Designing a minibinder against tyrosine recombinase XerD

The target is tyrosine recombinase XerD from endosymbiont GvMRE of Glomus versiforme.

Target sequence: MLPFPKKQSQTITFDSFSKKRVQENVLTLTQLQALCQTPSSIHLSYRHDKLLECVLLMGFLGLRVSEAINFPWQTIPVEDKQAFLVRGKGNKQRLVFNLLNHPYIAKKAKSDPEKDKWKSISRMAVWKYLQKQSQELNLSWKITPHTLRRSFASILHYDFHLEPPAIQQLLGHSQFQTTERYLKKDTRFLLNSLQRKGFLC

Starting binder sequence: MKVTPEQYFKLANEFLEESMDKELGDNEKEREEFRKQFKEENSGVDKEVEALAKKGIDVDITEEEAKEFFRSIAKDFFN

Predicted complex (target, then binder):
Amino acid sequence: MLPFPKKQSQTITFDSFSKKRVQENVLTLTQLQALCQTPSSIHLSYRHDKLLECVLLMGFLGLRVSEAINFPWQTIPVEDKQAFLVRGKGNKQRLVFNLLNHPYIAKKAKSDPEKDKWKSISRMAVWKYLQKQSQELNLSWKITPHTLRRSFASILHYDFHLEPPAIQQLLGHSQFQTTERYLKKDTRFLLNSLQRKGFLC
Amino acid sequence: MKVTPEQYFKLANEFLEESMDKELGDNEKEREEFRKQFKEENSGVDKEVEALAKKGIDVDITEEEAKEFFRSIAKDFFN
């Protein structure tokens, strides 16, 4: 018997089921985009703009919060694209790309790096901002900086079909298992696995 | 109720010890590395809290929020 509510013995569509399950511990692309929108018609403080910028970097480039709060916006040409240089744990470097085509990131890639002398935004300030945004999105769980990295990985894999080894490089994971754990926490991992094995259509 | 700077650092230290006990057990090499990394990654916040202490101002979080914040740092470190 179907595991869904006992209304009908209808075929469970993937879209209907996914809408209810995908929001448990990762954001959909639509939710991530909503999180990163500036409220219209409101003047935002410089501090708020920097908080939003950090959230954008974590969600659309997959950065750790420590990488985002001091992000230098340094670009390196790679073929016909501009990559961003990220200095991660242990001074290891990686290149990341604006794969989700966020317009703010695209604009910053074309401008000279700004060496703002604003006070650095603390990771506590970013964390508090995300707690407030969790409420505004009516989530039953709290968004953290780590949530944004997992959401980035899940969106690229399940929505854009990027293979896990490439995601591992974009996230700077030293072990592939860490990337696997990210992807397996998305409900779509279970649903896709069941579908592949013939338990779902 | 907001925590004092002293309470913040006490909670941070308690969380650090509990996390190492839970995640690392008796592996002193990994515990020392985690301790060092945790301090480095949280140093910006620590400086903010120290500045609040000099002004006699409480930290703008509750005890429960501080615990949630520290859990978030640990997740960032282990992933």

All structures and binding effects here are computational predictions; none was measured.

Design 1. V45F and F69S, placed in the starting binder, shift predicted binding very unfavorably. Binder V45 originally rests on target M124, and binder F69 lies against target R123, M124 and W127. The variant has no reliable pose. Crowding at 45 or losing the ring at 69 could each spoil this nonpolar patch. The starting binder remains the working design.

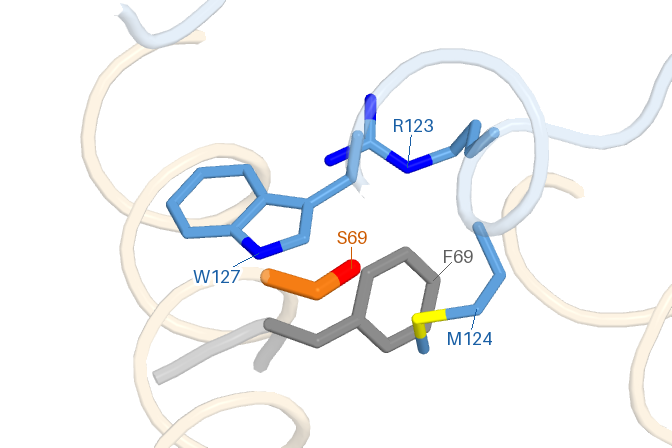
F69S beside target R123, M124 and W127, with the old side chain gray, the new one orange and target residues blue. Each close-up shows one of several predicted models, with close polar atoms joined by dashes; some don't hold up in repeat predictions, and the text doesn't count them.

Design 2. K75Q with N79D is a predicted improvement on the working design. Glutamine at binder 75 still touches target H146 but no longer holds a positive charge near target R150. At the binder's C-terminus, D79 makes a salt bridge with target R149 and hydrogen bonds to target H173 and Y182. Both changes plausibly suit this basic surface, and both are carried forward.

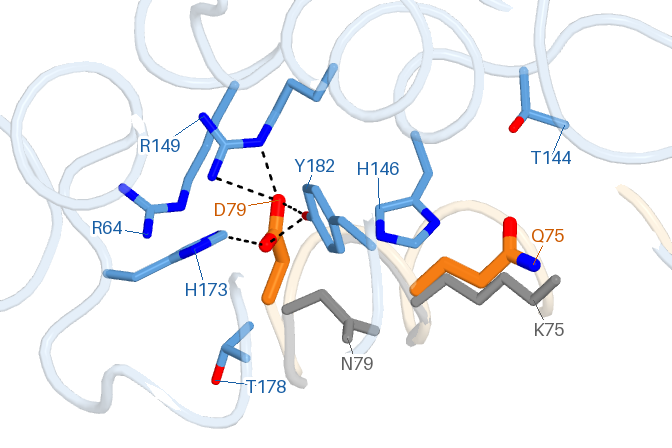
N79D and K75Q near target H146, R149, H173 and Y182.

Design 3. For I61Y with E65D, the computed consequence is a large loss in complex formation. Binder loop residue 61 keeps target M124 but gives up target K128, and binder E48 loses its hydrogen bond to target S122. Binder D65, in helix 3, still meets target W127 and gains a salt bridge to target K142. The bulky tyrosine may fit poorly, though neither change is isolated. Both are dropped.

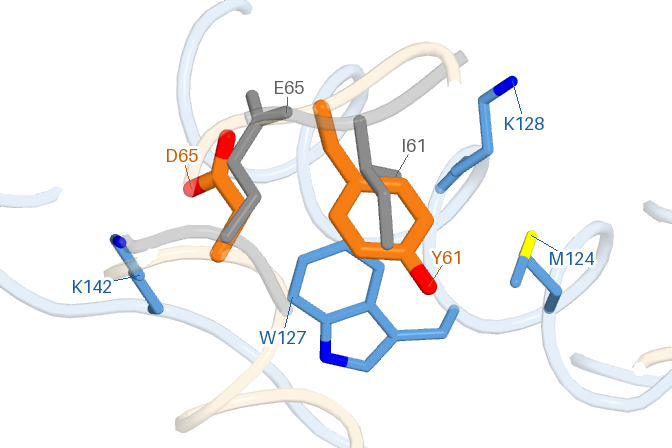
I61Y and E65D with target M124, W127, K128 and K142.

Design 4. Adding E48R and D79N should, by prediction, make binding weaker. In binder helix 2, R48 forfeits the hydrogen bond to target S122 and finds no lasting partner. Binder N79 still hydrogen-bonds to several target residues but cannot form the salt bridge with target R149. Each change removes an acid facing a basic target, a likely cost. Neither is kept.

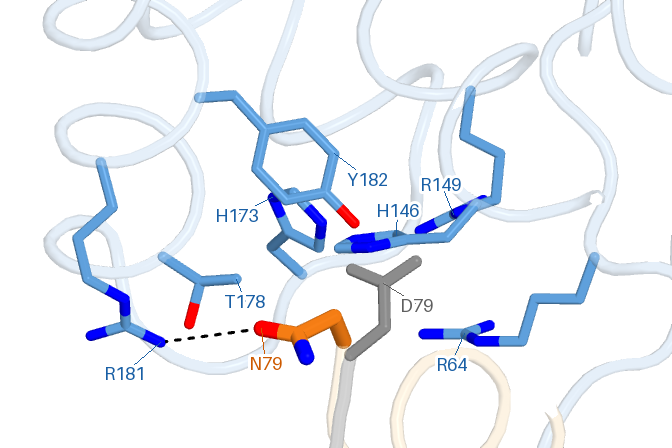
D79N among target R149, H173, R181 and Y182.

Design 5. With D76W and D79Y, predicted affinity is severely compromised. Binder W76 spreads over target R64, P145, H146 and R149 but sacrifices the salt bridge to target R123. Binder Y79 only grazes target H146 and Y182, the aspartate's polar network is gone, and the binder repositions. Large rings appear to be poor substitutes for these carboxylates, and both are discarded.

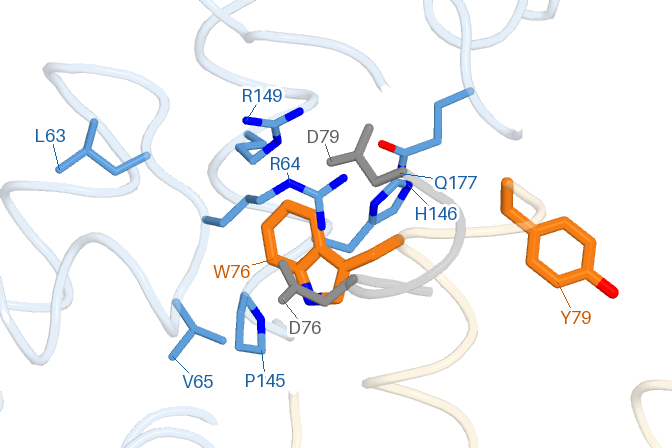
D76W and D79Y near target R64, P145, H146 and R149.

Design 6. On this prediction, E23Y and S72D would make binding stronger. Binder S72, in helix 3, hardly reaches target W127, whereas D72 makes a salt bridge with target R123, hydrogen-bonds to target H146 and sits against target W127 and P145. Binder position 23 has no persistent contact before or after, so the aspartate is the likelier contributor. Both changes enter the working design.

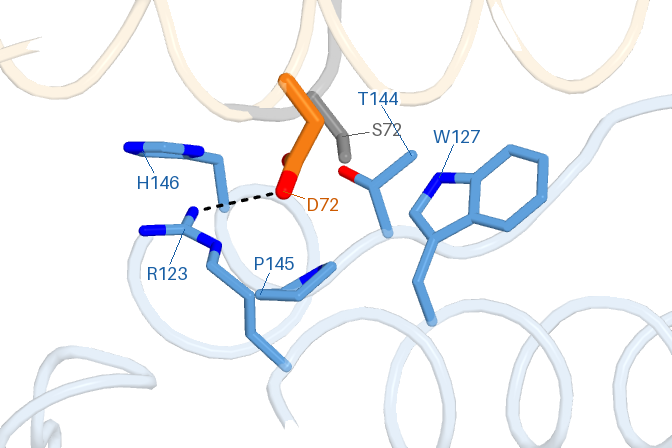
S72D among target R123, W127, P145 and H146.

Design 7. E48R and E68I, placed in the working design, shift predicted binding unfavorably. Binder R48 exchanges the hydrogen bond to target S122 for one to the backbone of target S120. Binder I68 retains contact with target W127 but loses the salt bridge to target K142. Poorer charge complementarity is a plausible cause, and neither change stays.

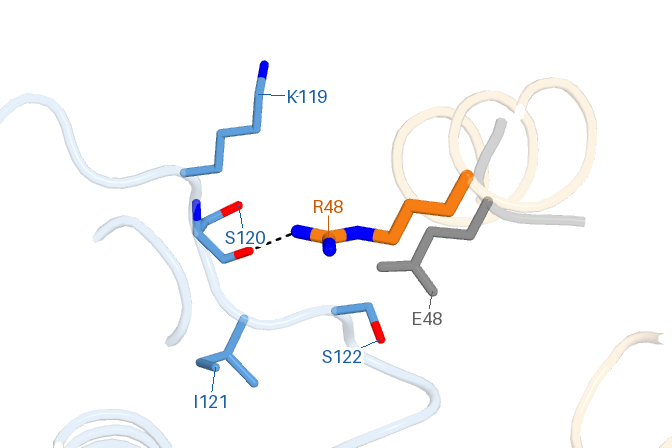
E48R alongside target K119, S120, I121 and S122.

Design 8. F69S with F77E is a predicted regression from the working design. Binder S69 still touches target M124 and W127, with far less surface than a ring offers. Binder E77 gains a salt bridge to target K89, but the pose moves and binder E41 and D72 both lose theirs to target R123. The new ion pair apparently cannot compensate, and both changes are dropped.

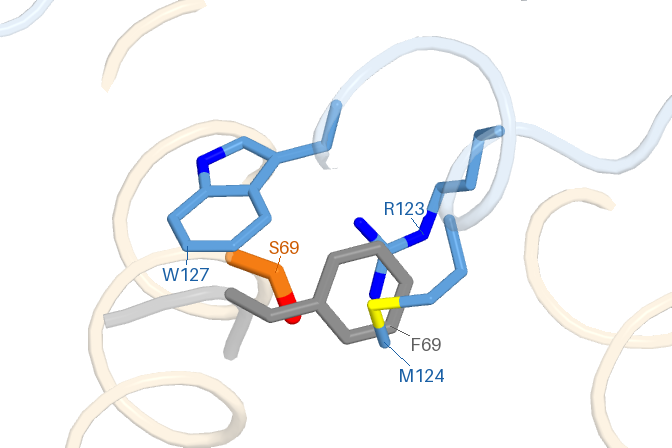
F69S facing target R123, M124 and W127.

Design 9. For E48K with F77M, the computed consequence is a loss in complex formation. Binder K48 touches target S122 without hydrogen-bonding to it. Binder M77 preserves the backbone hydrogen bond to target K89, while binder D72 loses its salt bridge to target R123. A base at 48 again accompanies a decline, though never as the only change. The working design stands.

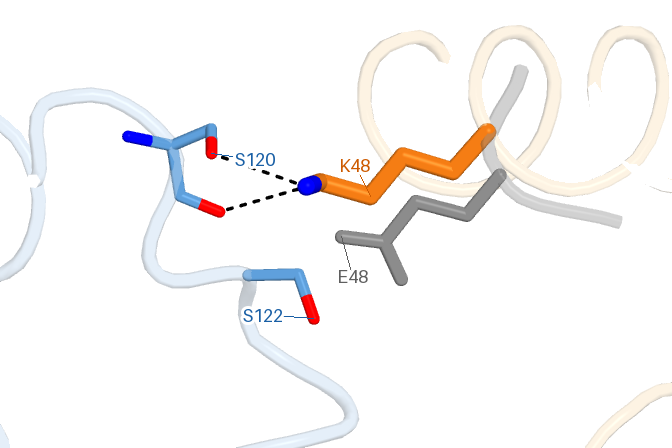
E48K next to target S120 and S122.

Design 10. Adding Q37F and I61M should make binding weaker in the model. Binder 37, in helix 2, goes from brushing target K89 to having no stable partner. Binder M61 reaches target W127 as well as M124, yet binder Y8 leaves target M124 and binder D72 loses its salt bridge to target R123. These indirect losses may outweigh the added packing. Neither change is retained.

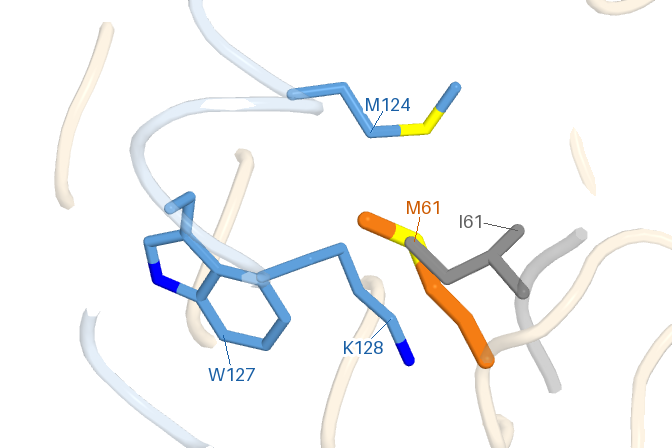
I61M with target M124, W127 and K128.

Design 11. With E65Q and D72Q, predicted affinity is badly compromised. In the working design, binder E65 pairs with target K128 and binder D72 with target R123. Glutamine can hydrogen-bond but carries no charge, so neither salt bridge is possible. No dependable pose emerges, suggesting that at least one of these acids helps locate helix 3. Both acids stay.

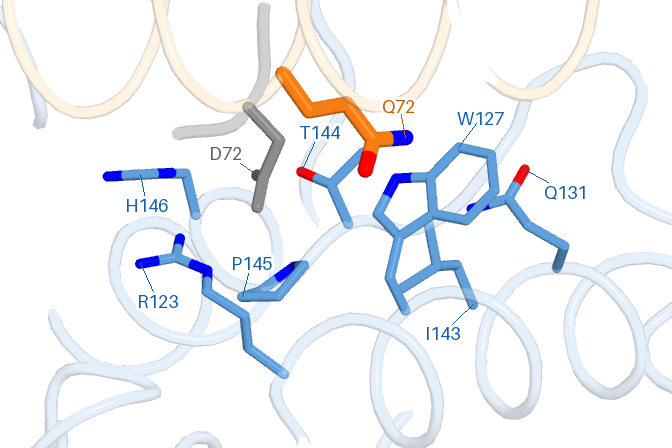
D72Q near target R123, W127 and H146, with the variant laid onto the earlier design's pose.

Design 12. On this prediction, I61P and D79N would make binding much weaker. Binder P61 still contacts target M124, but binder N79 gives up salt bridges to target R64 and R149. The binder shifts, separating its V45 from target M124 and its D72 from target R123. Proline may distort the loop, compounding the lost charge. Both changes are discarded.

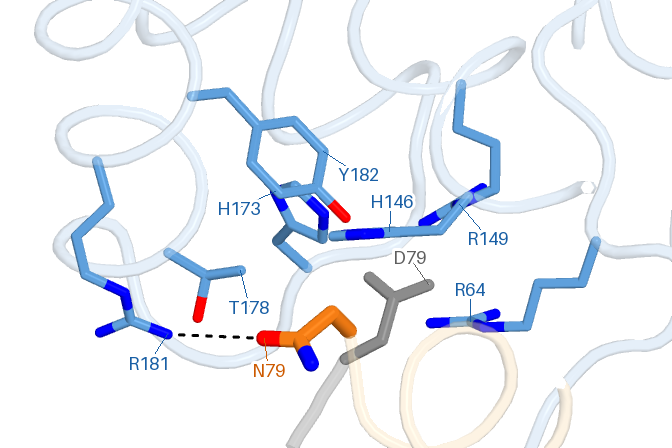
D79N among target R64, H146, R149, H173 and Y182.

Design 13. V45K and D72L, placed in the working design, shift predicted binding very unfavorably. Binder K45 abandons target M124, as does binder Y8. Binder L72 keeps the packing against target W127 and P145 but has no polar group for target R123 or H146. The pair puts charge at a nonpolar site and removes it from a polar one, and either could be costly. Neither is kept.

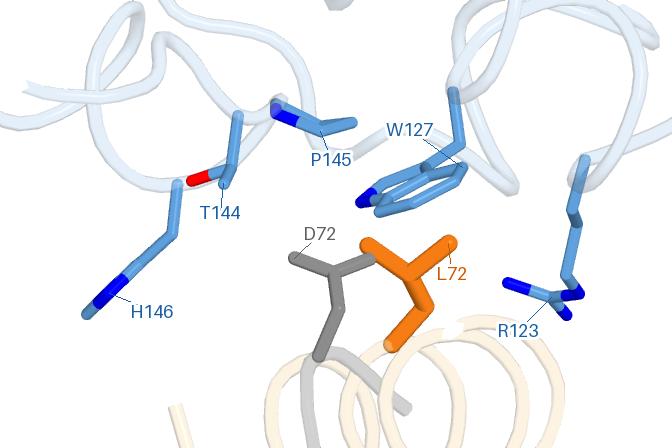
D72L beside target R123, W127, P145 and H146.

Design 14. I61Q with F69V is a large predicted regression from the working design. Binder I61 and F69 both cover target M124, with F69 extending to target R123 and W127. With a polar residue at 61 and a smaller one at 69, the model finds no convincing arrangement, probably because too little nonpolar surface remains. Both changes are dropped.

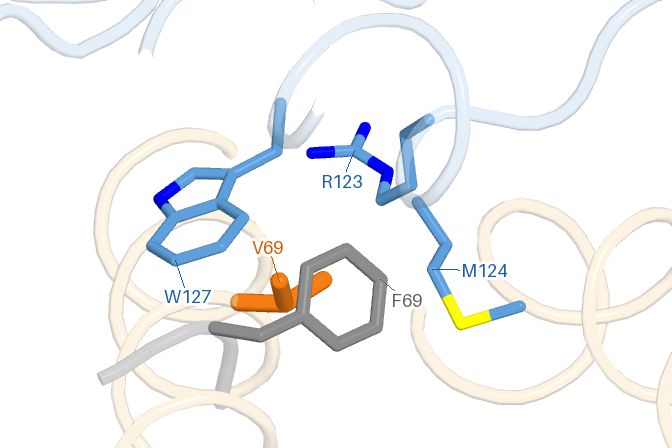
F69V with target R123, M124 and W127.

Design 15. For Q37L with D72E, the computed consequence is a large loss in complex formation. The binder settles differently, bringing its L37 onto target M124 and W127. Binder E72 has no lasting contact, and binder E65 and E68 lose their salt bridges to target K128 and K142. Glutamate may be too long for the aspartate's site, or leucine may favor the other pose. The working design is unchanged.

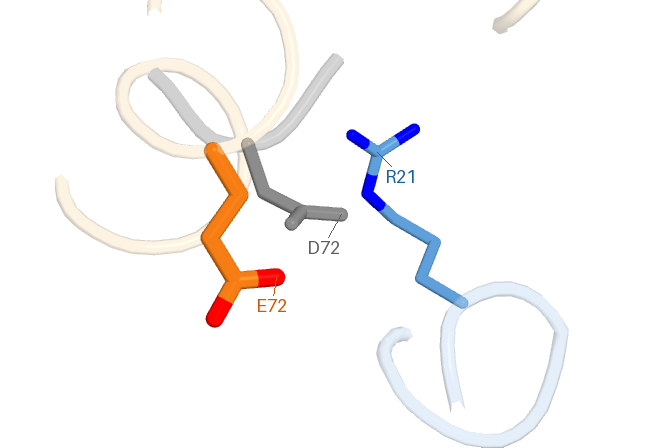
D72E and target R21, with the old binder laid onto the new pose.

Design 16. Adding I73V and Q75Y should, by prediction, make binding tighter. Binder V73 rests on target R123 as isoleucine did. Binder Y75 gives up glutamine's hydrogen bond to target H146 but stays against that residue and reaches target F14, F17 and S18. This added aromatic packing is the likelier source of the gain, which comes despite binder D79 losing its salt bridge to target R64. Both changes are carried forward.

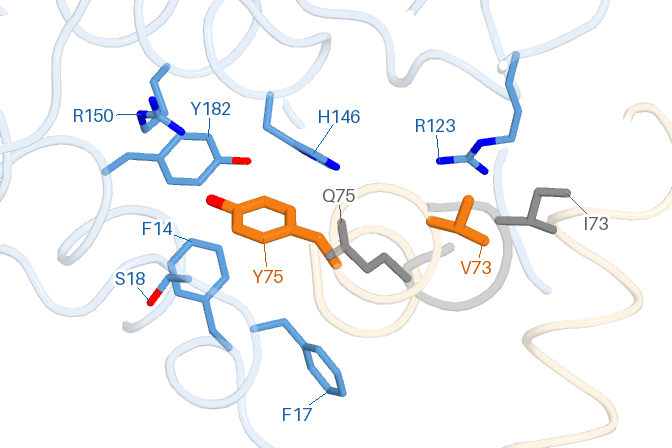
Q75Y and I73V with target F14, F17, S18, R123 and H146.

Design 17. With G44K and I57K, predicted affinity is essentially unaltered. Binder G44 scarcely meets target S122, whereas K44 lies along target S120, I121 and S122, and the pose shifts. Binder loop position 57 stays without a regular partner. The added contact brings no evident benefit, for reasons the contacts do not reveal, and neither change is adopted.

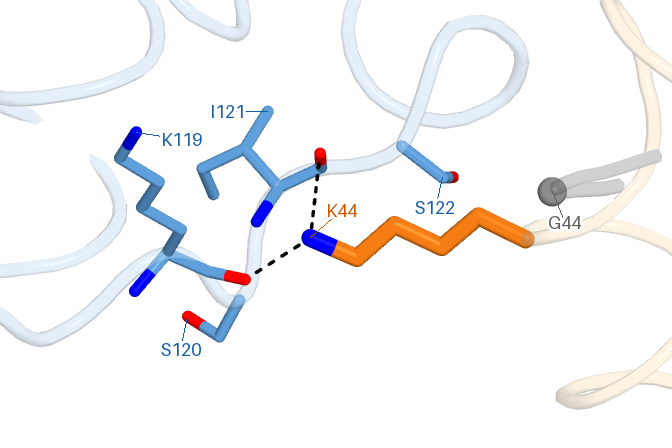
G44K along target K119, S120, I121 and S122.

The best binder is design 16, which differs from the start by E23Y, S72D, I73V, K75Y and N79D. Its predicted binding is far better, and its interface is modelled with confidence.

Final binder sequence: MKVTPEQYFKLANEFLEESMDKYLGDNEKEREEFRKQFKEENSGVDKEVEALAKKGIDVDITEEEAKEFFRDVAYDFFD

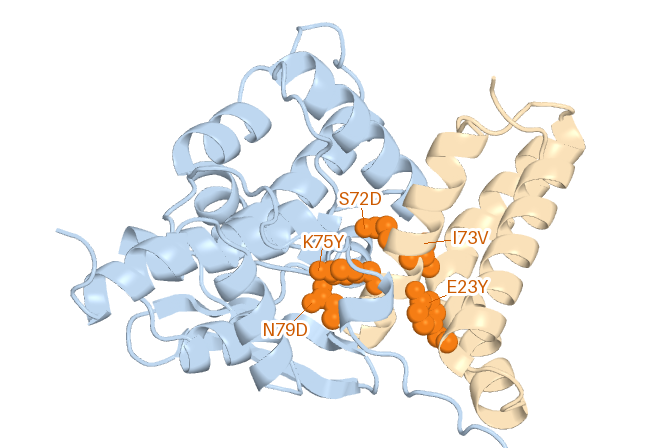
The whole final complex, with the target pale blue, the binder pale orange and side chains that differ from the start as orange spheres.

The predictions favor a binder that covers target M124 and W127 with fitted nonpolar side chains: V45, I61 and the ring of F69. Around this patch they favor acids. Binder D72 and D76 pair with target R123, E65 with target K128, and D79 with target R149, while binder E48 hydrogen-bonds to target S122. At 72, designs with aspartate fare better than those with glutamine, leucine or even glutamate.

They also favor an aromatic residue at binder 75 that reaches target F14 and F17. In the final complex, binder F15, Y23 and F78 join it against target F17.

The changes to avoid are bases at binder 48, neutral replacements for the aspartates at 72, 76 and 79, smaller residues at 69, and bulky or charged ones at 45. No replacement tried for I61 is favored either. Because every design combines two changes, these preferences are inferred from recurring patterns and are not established for any single residue.